# Shaping a nanobody against a deazaflavin-dependent oxidoreductase

Target sequence: MPVIELTTIGRKSGQERAVLLTSPLQEGDTLVVVASRGGDDHHPAWYLNLVQNPQVGVVLKGQPKQQMTARVATSAERERMWPTVTATYKGYAGYQSKTDREIPLVLLEPIS

Starting nanobody sequence: EVQLVESGGGLVQAGGSLRLSCVASGITIEDAFLAWYRQPPGNERDWVATIYEGSTDYADSVKGRFTVSRDNAKNTLYLQMNSLEPEDTATYYCWDFFNEIWGQGTLVTVSS

Backbone model:
Amino acid sequence: MPVIELTTIGRKSGQERAVLLTSPLQEGDTLVVVASRGGDDHHPAWYLNLVQNPQVGVVLKGQPKQQMTARVATSAERERMWPTVTATYKGYAGYQSKTDREIPLVLLEPIS
Amino acid sequence: EVQLVESGGGLVQAGGSLRLSCVASGITIEDAFLAWYRQPPGNERDWVATIYEGSTDYADSVKGRFTVSRDNAKNTLYLQMNSLEPEDTATYYCWDFFNEIWGQGTLVTVSS
């Protein structure tokens, strides 16, 4: 599972906010990340930030920071991806069982 | 709820050794995706080491001197630091990639 540093724009402050995440699924140059927050009932701040401002920065190990467009997976995409996501790390299914919130999948897509 | 608590920091002379601990609660450390980071005074957090399942990885600056390990019975992650240098002076943090949580840190000061 690749490690990424995701930079979002804080929806209240307007300041850059960085978080370290893993990507359990990649489709071409698109990175899929999981807004699980360990099964907490509230969305992670980075998810709320990118819903409001989808232009995000991404750092992969050994690569310079690149800009990407974040997009929340559609219901059909989530249904398709979720089996692979939970096969990569079974704990995501456990996190989903802890909350009534449907844990979103987010696609980080290259701009250029 | 998930918590990570670091300890074992202190003042040590160059060439000395120190073992840091990160005690986890609310997760099973055996299944966790964990890392050690450090923040030198006046600088950003730098990656030190990662452990996931049977795999470990280290920053080039600490390879051969630092060893990450865990004790599943105590639910504790360790960082064994040998041949310490003044440049290793930092606040050391553990990080859980899946739950997206930091510990509060433990300060290591290496004097010449």

The target is a nitroreductase-family, deazaflavin-dependent oxidoreductase from the Terrabacteria group, or possibly one domain of it. The site combines strand residues (Val3 and Val19 to Thr22), helical residues (Thr88, Lys90, Tyr92, Tyr95) and loop residues (Met1, Gly38, Tyr89).

All structures and binding changes here are computed predictions, not measurements. Numbering runs sequentially along each chain rather than by an antibody convention. Each candidate is made from, and compared with, the best design so far, called the parent sequence. The starting nanobody has no reliably predicted position on the target.

## Candidate 1: F33I/E53D

Compared with the starting sequence, the binder carrying F33I/E53D shows a large gain in predicted affinity. Its Ile33, in CDR1, rests against target Met1 and Tyr89. Its Asp53, in CDR2, meets target Tyr89 and hydrogen-bonds to the Lys90 backbone. The smaller side chains may let both loops settle closer, although neither substitution is tested alone. Both are carried forward.

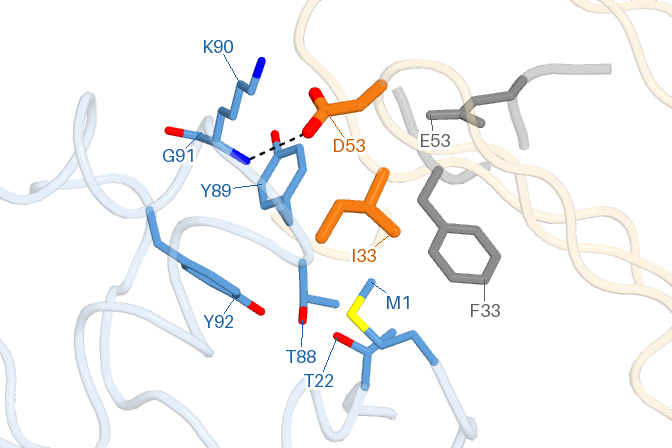
F33I/E53D near target Met1, Tyr89 and Lys90, with old side chains in gray, new ones in orange and target residues in blue. In every panel, a dashed line is a polar contact in that particular model; the text counts only contacts that most of the models share.

## Candidate 2: F97N

Following F97N, the modelled complex is much less stable. The parent's Phe97, in CDR3, lies against target Val3, Leu20, Leu21 and Thr22; with asparagine there, the binder cannot be placed reliably. A small polar amide probably makes a poor cover for this largely hydrophobic strand surface. Phe97 stays.

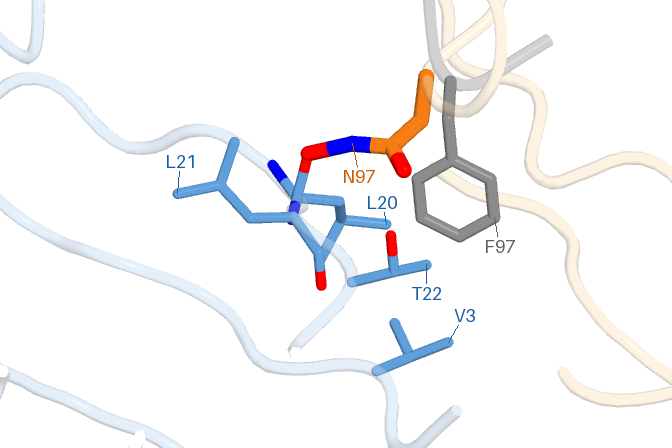
F97N beside target Val3, Leu20, Leu21 and Thr22.

## Candidate 3: A32G/G54D

After A32G/G54D, the binder is predicted to hold the target more tightly than the parent sequence does. Binder position 32 only grazes target Tyr89 before and after, and position 54 has no consistent partner in either form. The contacts therefore do not explain the gain. Both substitutions join the parent sequence.

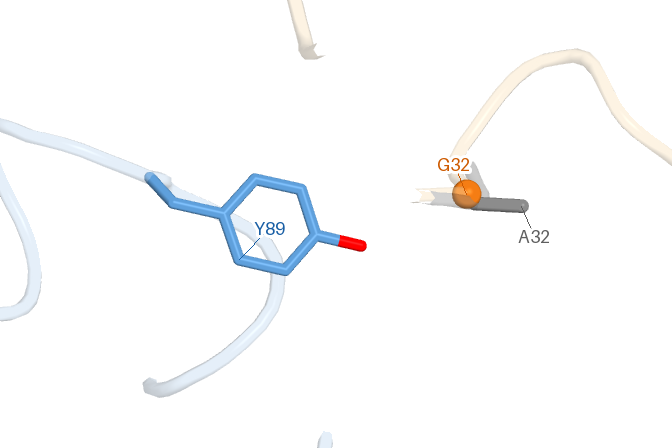
A32G beside target Tyr89.

## Candidate 4: I33L/W95I

Bearing I33L/W95I, the nanobody is expected to bind far less strongly. In the parent, Ile33 meets target Met1 and Tyr89, while Trp95 in CDR3 covers target Leu20. The candidate has no dependable binding geometry. Both replacements remain hydrophobic, suggesting that size or shape matters at one or both positions. Neither is kept.

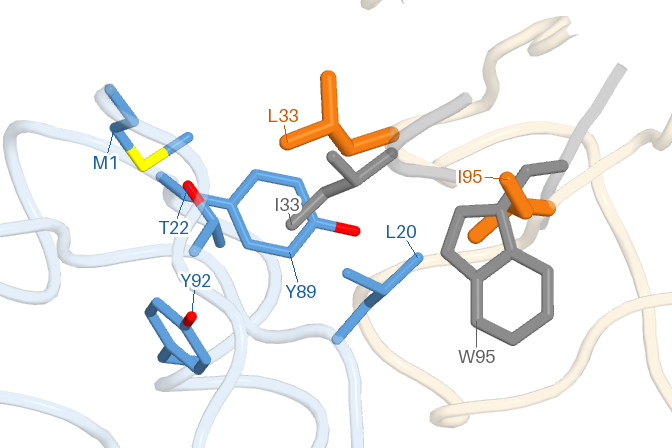
I33L/W95I near target Met1, Leu20 and Tyr89.

## Candidate 5: I33P/Y52W

The binder bearing I33P/Y52W is predicted to engage the target far less tightly. The parent's Ile33 and Tyr52 both contact target Met1 and Tyr89, and Tyr52 hydrogen-bonds to the Met1 backbone. The candidate's placement is uncertain. Proline may distort CDR1, or tryptophan may crowd the interface while removing the tyrosine hydroxyl. The pair is discarded.

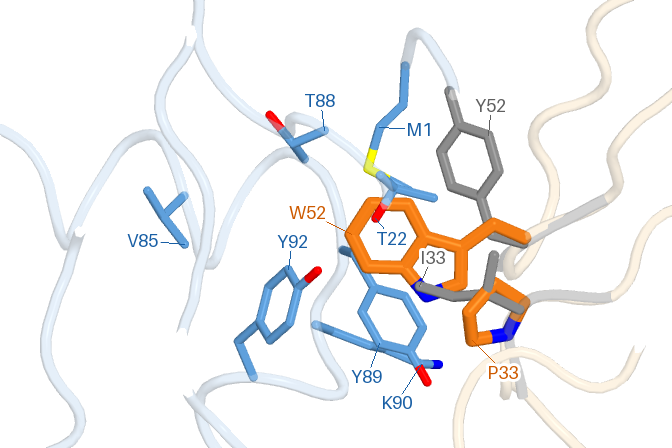
I33P/Y52W laid onto the parent's pose, near target Met1, Thr88 and Tyr89.

## Candidate 6: F97L/F98S

Relative to the parent sequence, F97L/F98S brings a large loss of computed affinity. The binder gives up the rings that met the target strands, at position 97, and target Gly38, at position 98, and no clear binding arrangement remains. Reduced hydrophobic surface in CDR3 is a plausible cause, but the substitutions cannot be judged separately. The parent is retained.

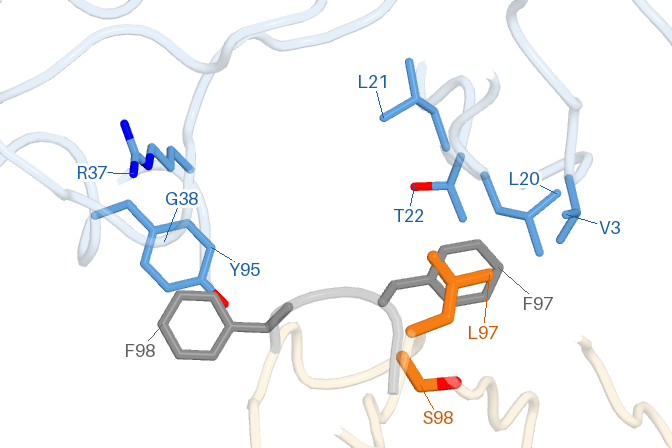
F97L/F98S near target Val3, Leu20, Leu21 and Gly38.

## Candidate 7: F98P

Following F98P, the predicted complex is less stable. Where binder Phe98 leaned on target Gly38, Pro98 makes a backbone-to-backbone hydrogen bond with it and contacts target Tyr95. Binder Trp47 also reaches target Lys61, while binder Glu100 meets target Val19 and hydrogen-bonds to target Trp46. Proline's constraint on the loop may cost more than these new contacts repay. It is not adopted.

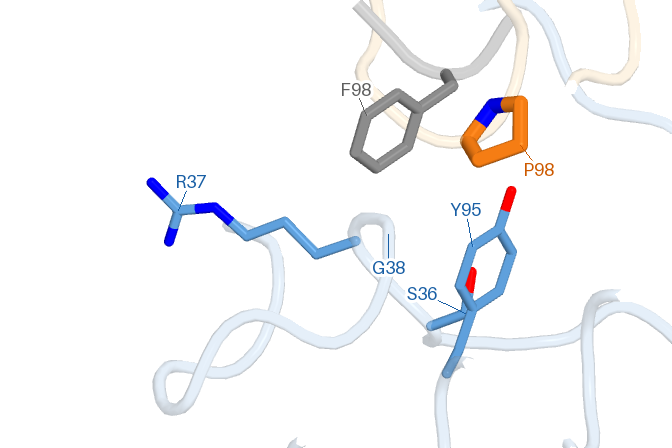
F98P near target Gly38 and Tyr95.

## Candidate 8: Y52E/F97H

After Y52E/F97H, the binder is expected to hold on much more loosely. The parent's Tyr52 adjoins target Met1 and Tyr89, and its Phe97 covers the strands, whereas the candidate finds no convincing position. Charged glutamate and polar histidine may each be poorly suited to such packing. Both parent residues remain.

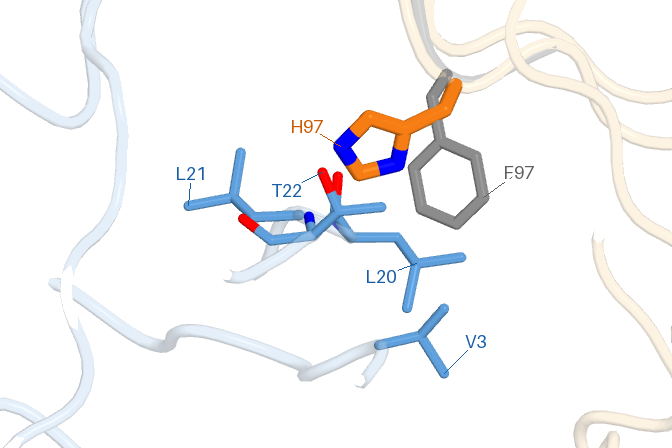
F97H laid onto the parent's pose, beside target Val3, Leu20, Leu21 and Thr22.

## Candidate 9: F98I

Bearing F98I, the nanobody is predicted to bind more strongly. Binder position 98 exchanges its contact with target Gly38 for one with target Tyr95. Proline also reaches Tyr95, so that contact alone is insufficient; isoleucine may fit against the aromatic ring without proline's backbone restriction. F98I enters the parent sequence.

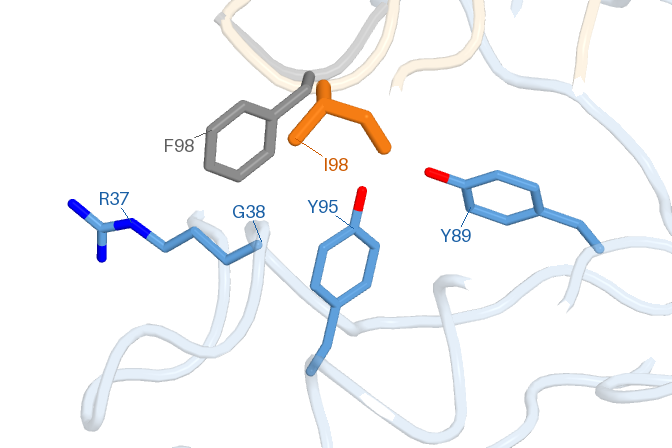
F98I near target Gly38, Tyr89 and Tyr95.

## Candidate 10: I98W

The binder bearing I98W is modelled as engaging the target far less tightly. Its Trp98 lies against target Gly38 instead of Tyr95, as phenylalanine does. Bulky aromatic side chains seem unable to take up isoleucine's position. Ile98 is kept.

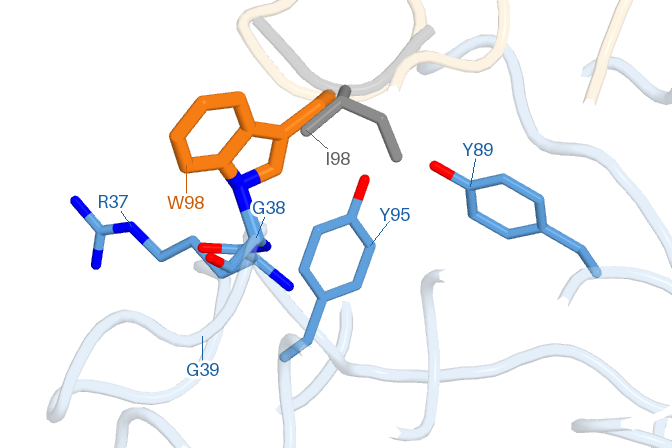
I98W near target Gly38, Tyr89 and Tyr95.

## Candidate 11: F97I

Compared with the parent sequence, the binder carrying F97I shows a large loss of predicted affinity. Its Ile97 retains target Leu20 and Leu21 but loses Val3 and Thr22, and the nanobody docks differently. Hydrophobicity alone appears inadequate here: the broad, flat phenyl ring probably spans the patch better. Phe97 remains.

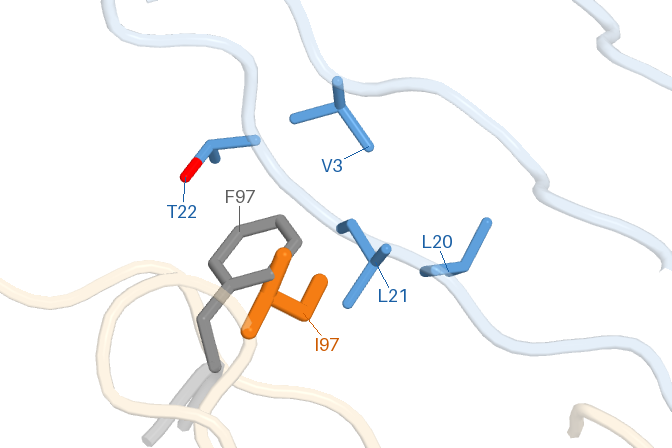
F97I beside target Val3, Leu20, Leu21 and Thr22.

## Candidate 12: G32D/Y52F

Following G32D/Y52F, the computed complex is less stable. Binder Asp32 forms a backbone hydrogen bond to target Tyr89, which glycine merely brushed. Binder Phe52 still contacts target Met1 and Tyr89 but loses Thr88, and binder positions 52 and 57 both lose their hydrogen bonds to the Met1 backbone. The missing hydroxyl is a likely cause, though G32D may contribute. Neither substitution is retained.

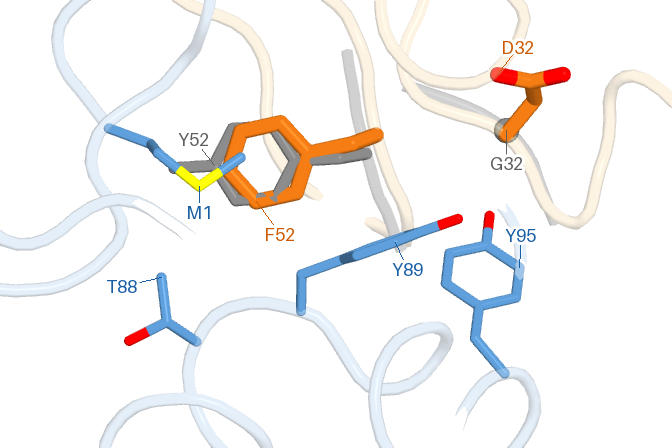
G32D/Y52F near target Met1, Thr88 and Tyr89.

## Candidate 13: D57F

After D57F, the binder's predicted hold is much looser. In CDR2, its Asp57 hydrogen-bonds to the target Met1 backbone, whereas Phe57 finds no lasting partner. Binder Trp47 also loses target Val3. New contacts from binder Asp31 to target Tyr95, and from binder Glu100 to target Val19 and Trp46, apparently fail to compensate. Asp57 stays.

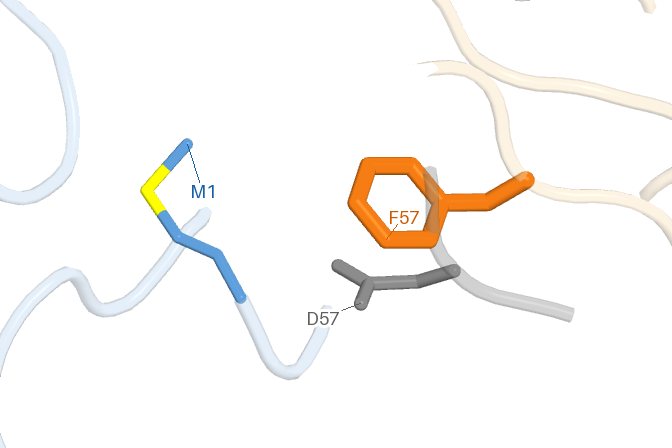
D57F beside target Met1.

## Candidate 14: D57N

Bearing D57N, the nanobody is expected to bind less strongly. Its Asn57 preserves the hydrogen bond to the target Met1 backbone, so the contacts leave the loss unexplained. One possibility is that aspartate's negative charge complements the positive amino terminus of the target chain as modelled. The parent is unchanged.

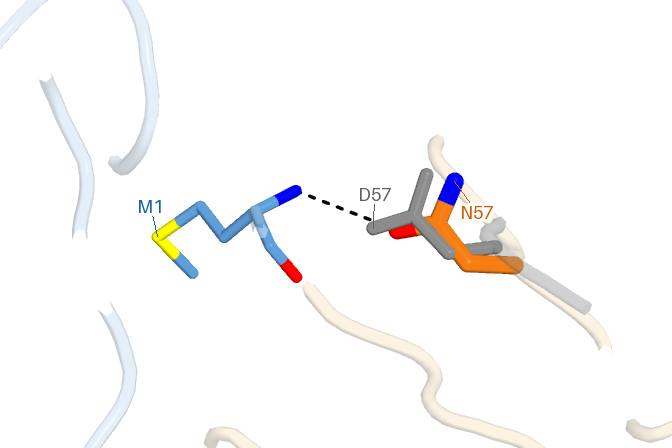
D57N beside target Met1.

## Candidate 15: G32W/D53Y

The binder bearing G32W/D53Y is predicted to engage the target far less tightly. Its Trp32 only skims target Gly38, Tyr89 and Tyr95. Its Tyr53 keeps target Tyr89 and Lys90 and adds Gly91, whose backbone takes over the hydrogen bond from Lys90. Binder Asp31 and Glu100 gain the contacts seen with D57F. These additions do not explain the loss, although extra bulk could strain the loops. The pair is dropped.

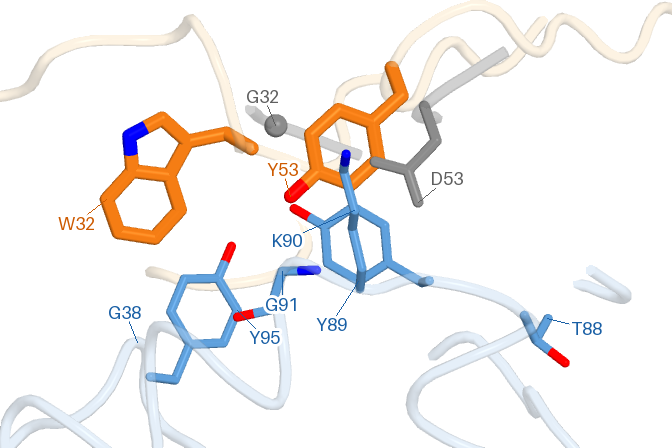
G32W/D53Y near target Gly38, Tyr89, Lys90, Gly91 and Tyr95.

## Candidate 16: D31N

Compared with the parent sequence, the binder carrying D31N shows essentially no change in predicted affinity. Binder position 31 hydrogen-bonds to target Tyr89 through its own backbone in both cases, which probably makes the side-chain charge unimportant. The parent keeps Asp31.

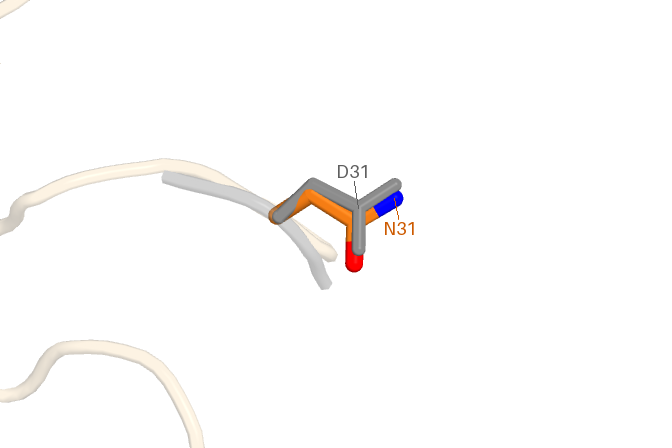
D31N, with no target residue close enough to be drawn.

## Candidate 17: Y52T

Following Y52T, the modelled complex is much less stable. Binder Thr52 scarcely reaches target Met1, losing tyrosine's hydrogen bond there and its contacts with target Thr88 and Tyr89. Binder Asp53 and Asp57 also lose their hydrogen bonds, suggesting that tyrosine helps position CDR2. Binder Trp95 and Glu100 gain contact with target Val19, and Trp95 bonds to the target Leu20 backbone, without making up the difference. Tyr52 is retained.

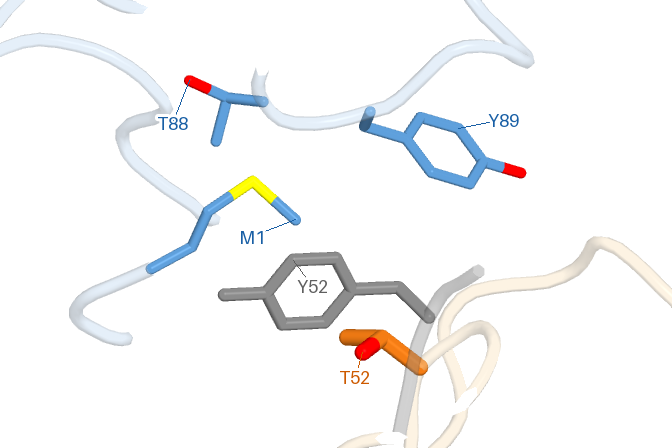
Y52T near target Met1, Thr88 and Tyr89.

## Candidate 18: Y52M/F97P

After Y52M/F97P, the binder is expected to hold on far more loosely. The parent's rings against target Met1, Thr88 and Tyr89 and against the strands are both removed, and no trustworthy placement emerges. Flexible methionine lacks tyrosine's hydroxyl, and proline may reshape CDR3; either could contribute. Neither is kept.

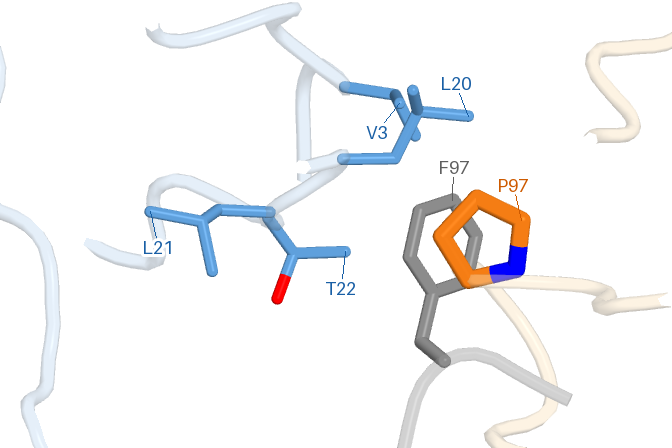
F97P beside target Val3, Leu20, Leu21 and Thr22.

## The resulting design

Candidate 9, carrying A32G/F33I/E53D/G54D/F98I, is the best overall. It has a confidently modelled interface and is predicted to bind far more strongly than the starting nanobody.

Final sequence: EVQLVESGGGLVQAGGSLRLSCVASGITIEDGILAWYRQPPGNERDWVATIYDDSTDYADSVKGRFTVSRDNAKNTLYLQMNSLEPEDTATYYCWDFINEIWGQGTLVTVSS

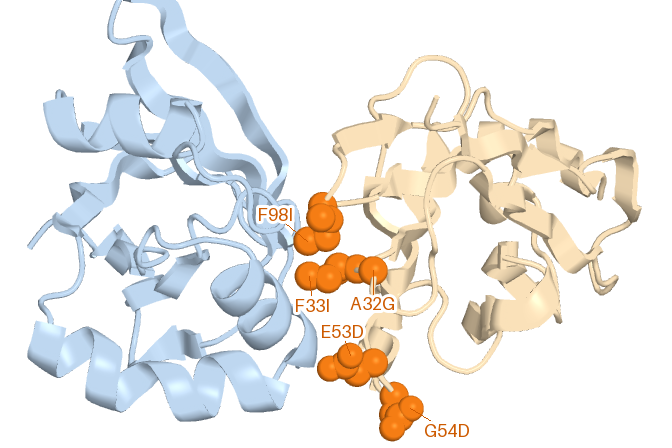
The final complex, with the target in pale blue, the binder in pale orange and side chains that differ from the start as orange spheres.

## What this target wants from a binder

The predictions favor aromatic anchors at binder positions 97 and 52: phenylalanine across target Val3, Leu20, Leu21 and Thr22, and tyrosine against target Met1, Thr88 and Tyr89. They also favor aspartate at binder position 57, bonded to the target Met1 backbone, and a medium-sized aliphatic residue, isoleucine, at binder position 98 against target Tyr95.

Binder Ile33 and Asp53 beside target Tyr89 are supported only as a pair, as are binder Gly32 and Asp54. Binder Trp95 and framework Trp102 cover target Leu20, and framework Trp47 covers target Val3, although none is tested alone. Binder position 31 acts through its backbone and tolerates asparagine.

On the binder, the predictions disfavor shrinking either anchor, removing the charge at 57, and placing proline or tryptophan at 98. Additional contacts do not by themselves improve predicted binding; what appears to count is a close fit around target Met1, Tyr89 and the hydrophobic strands.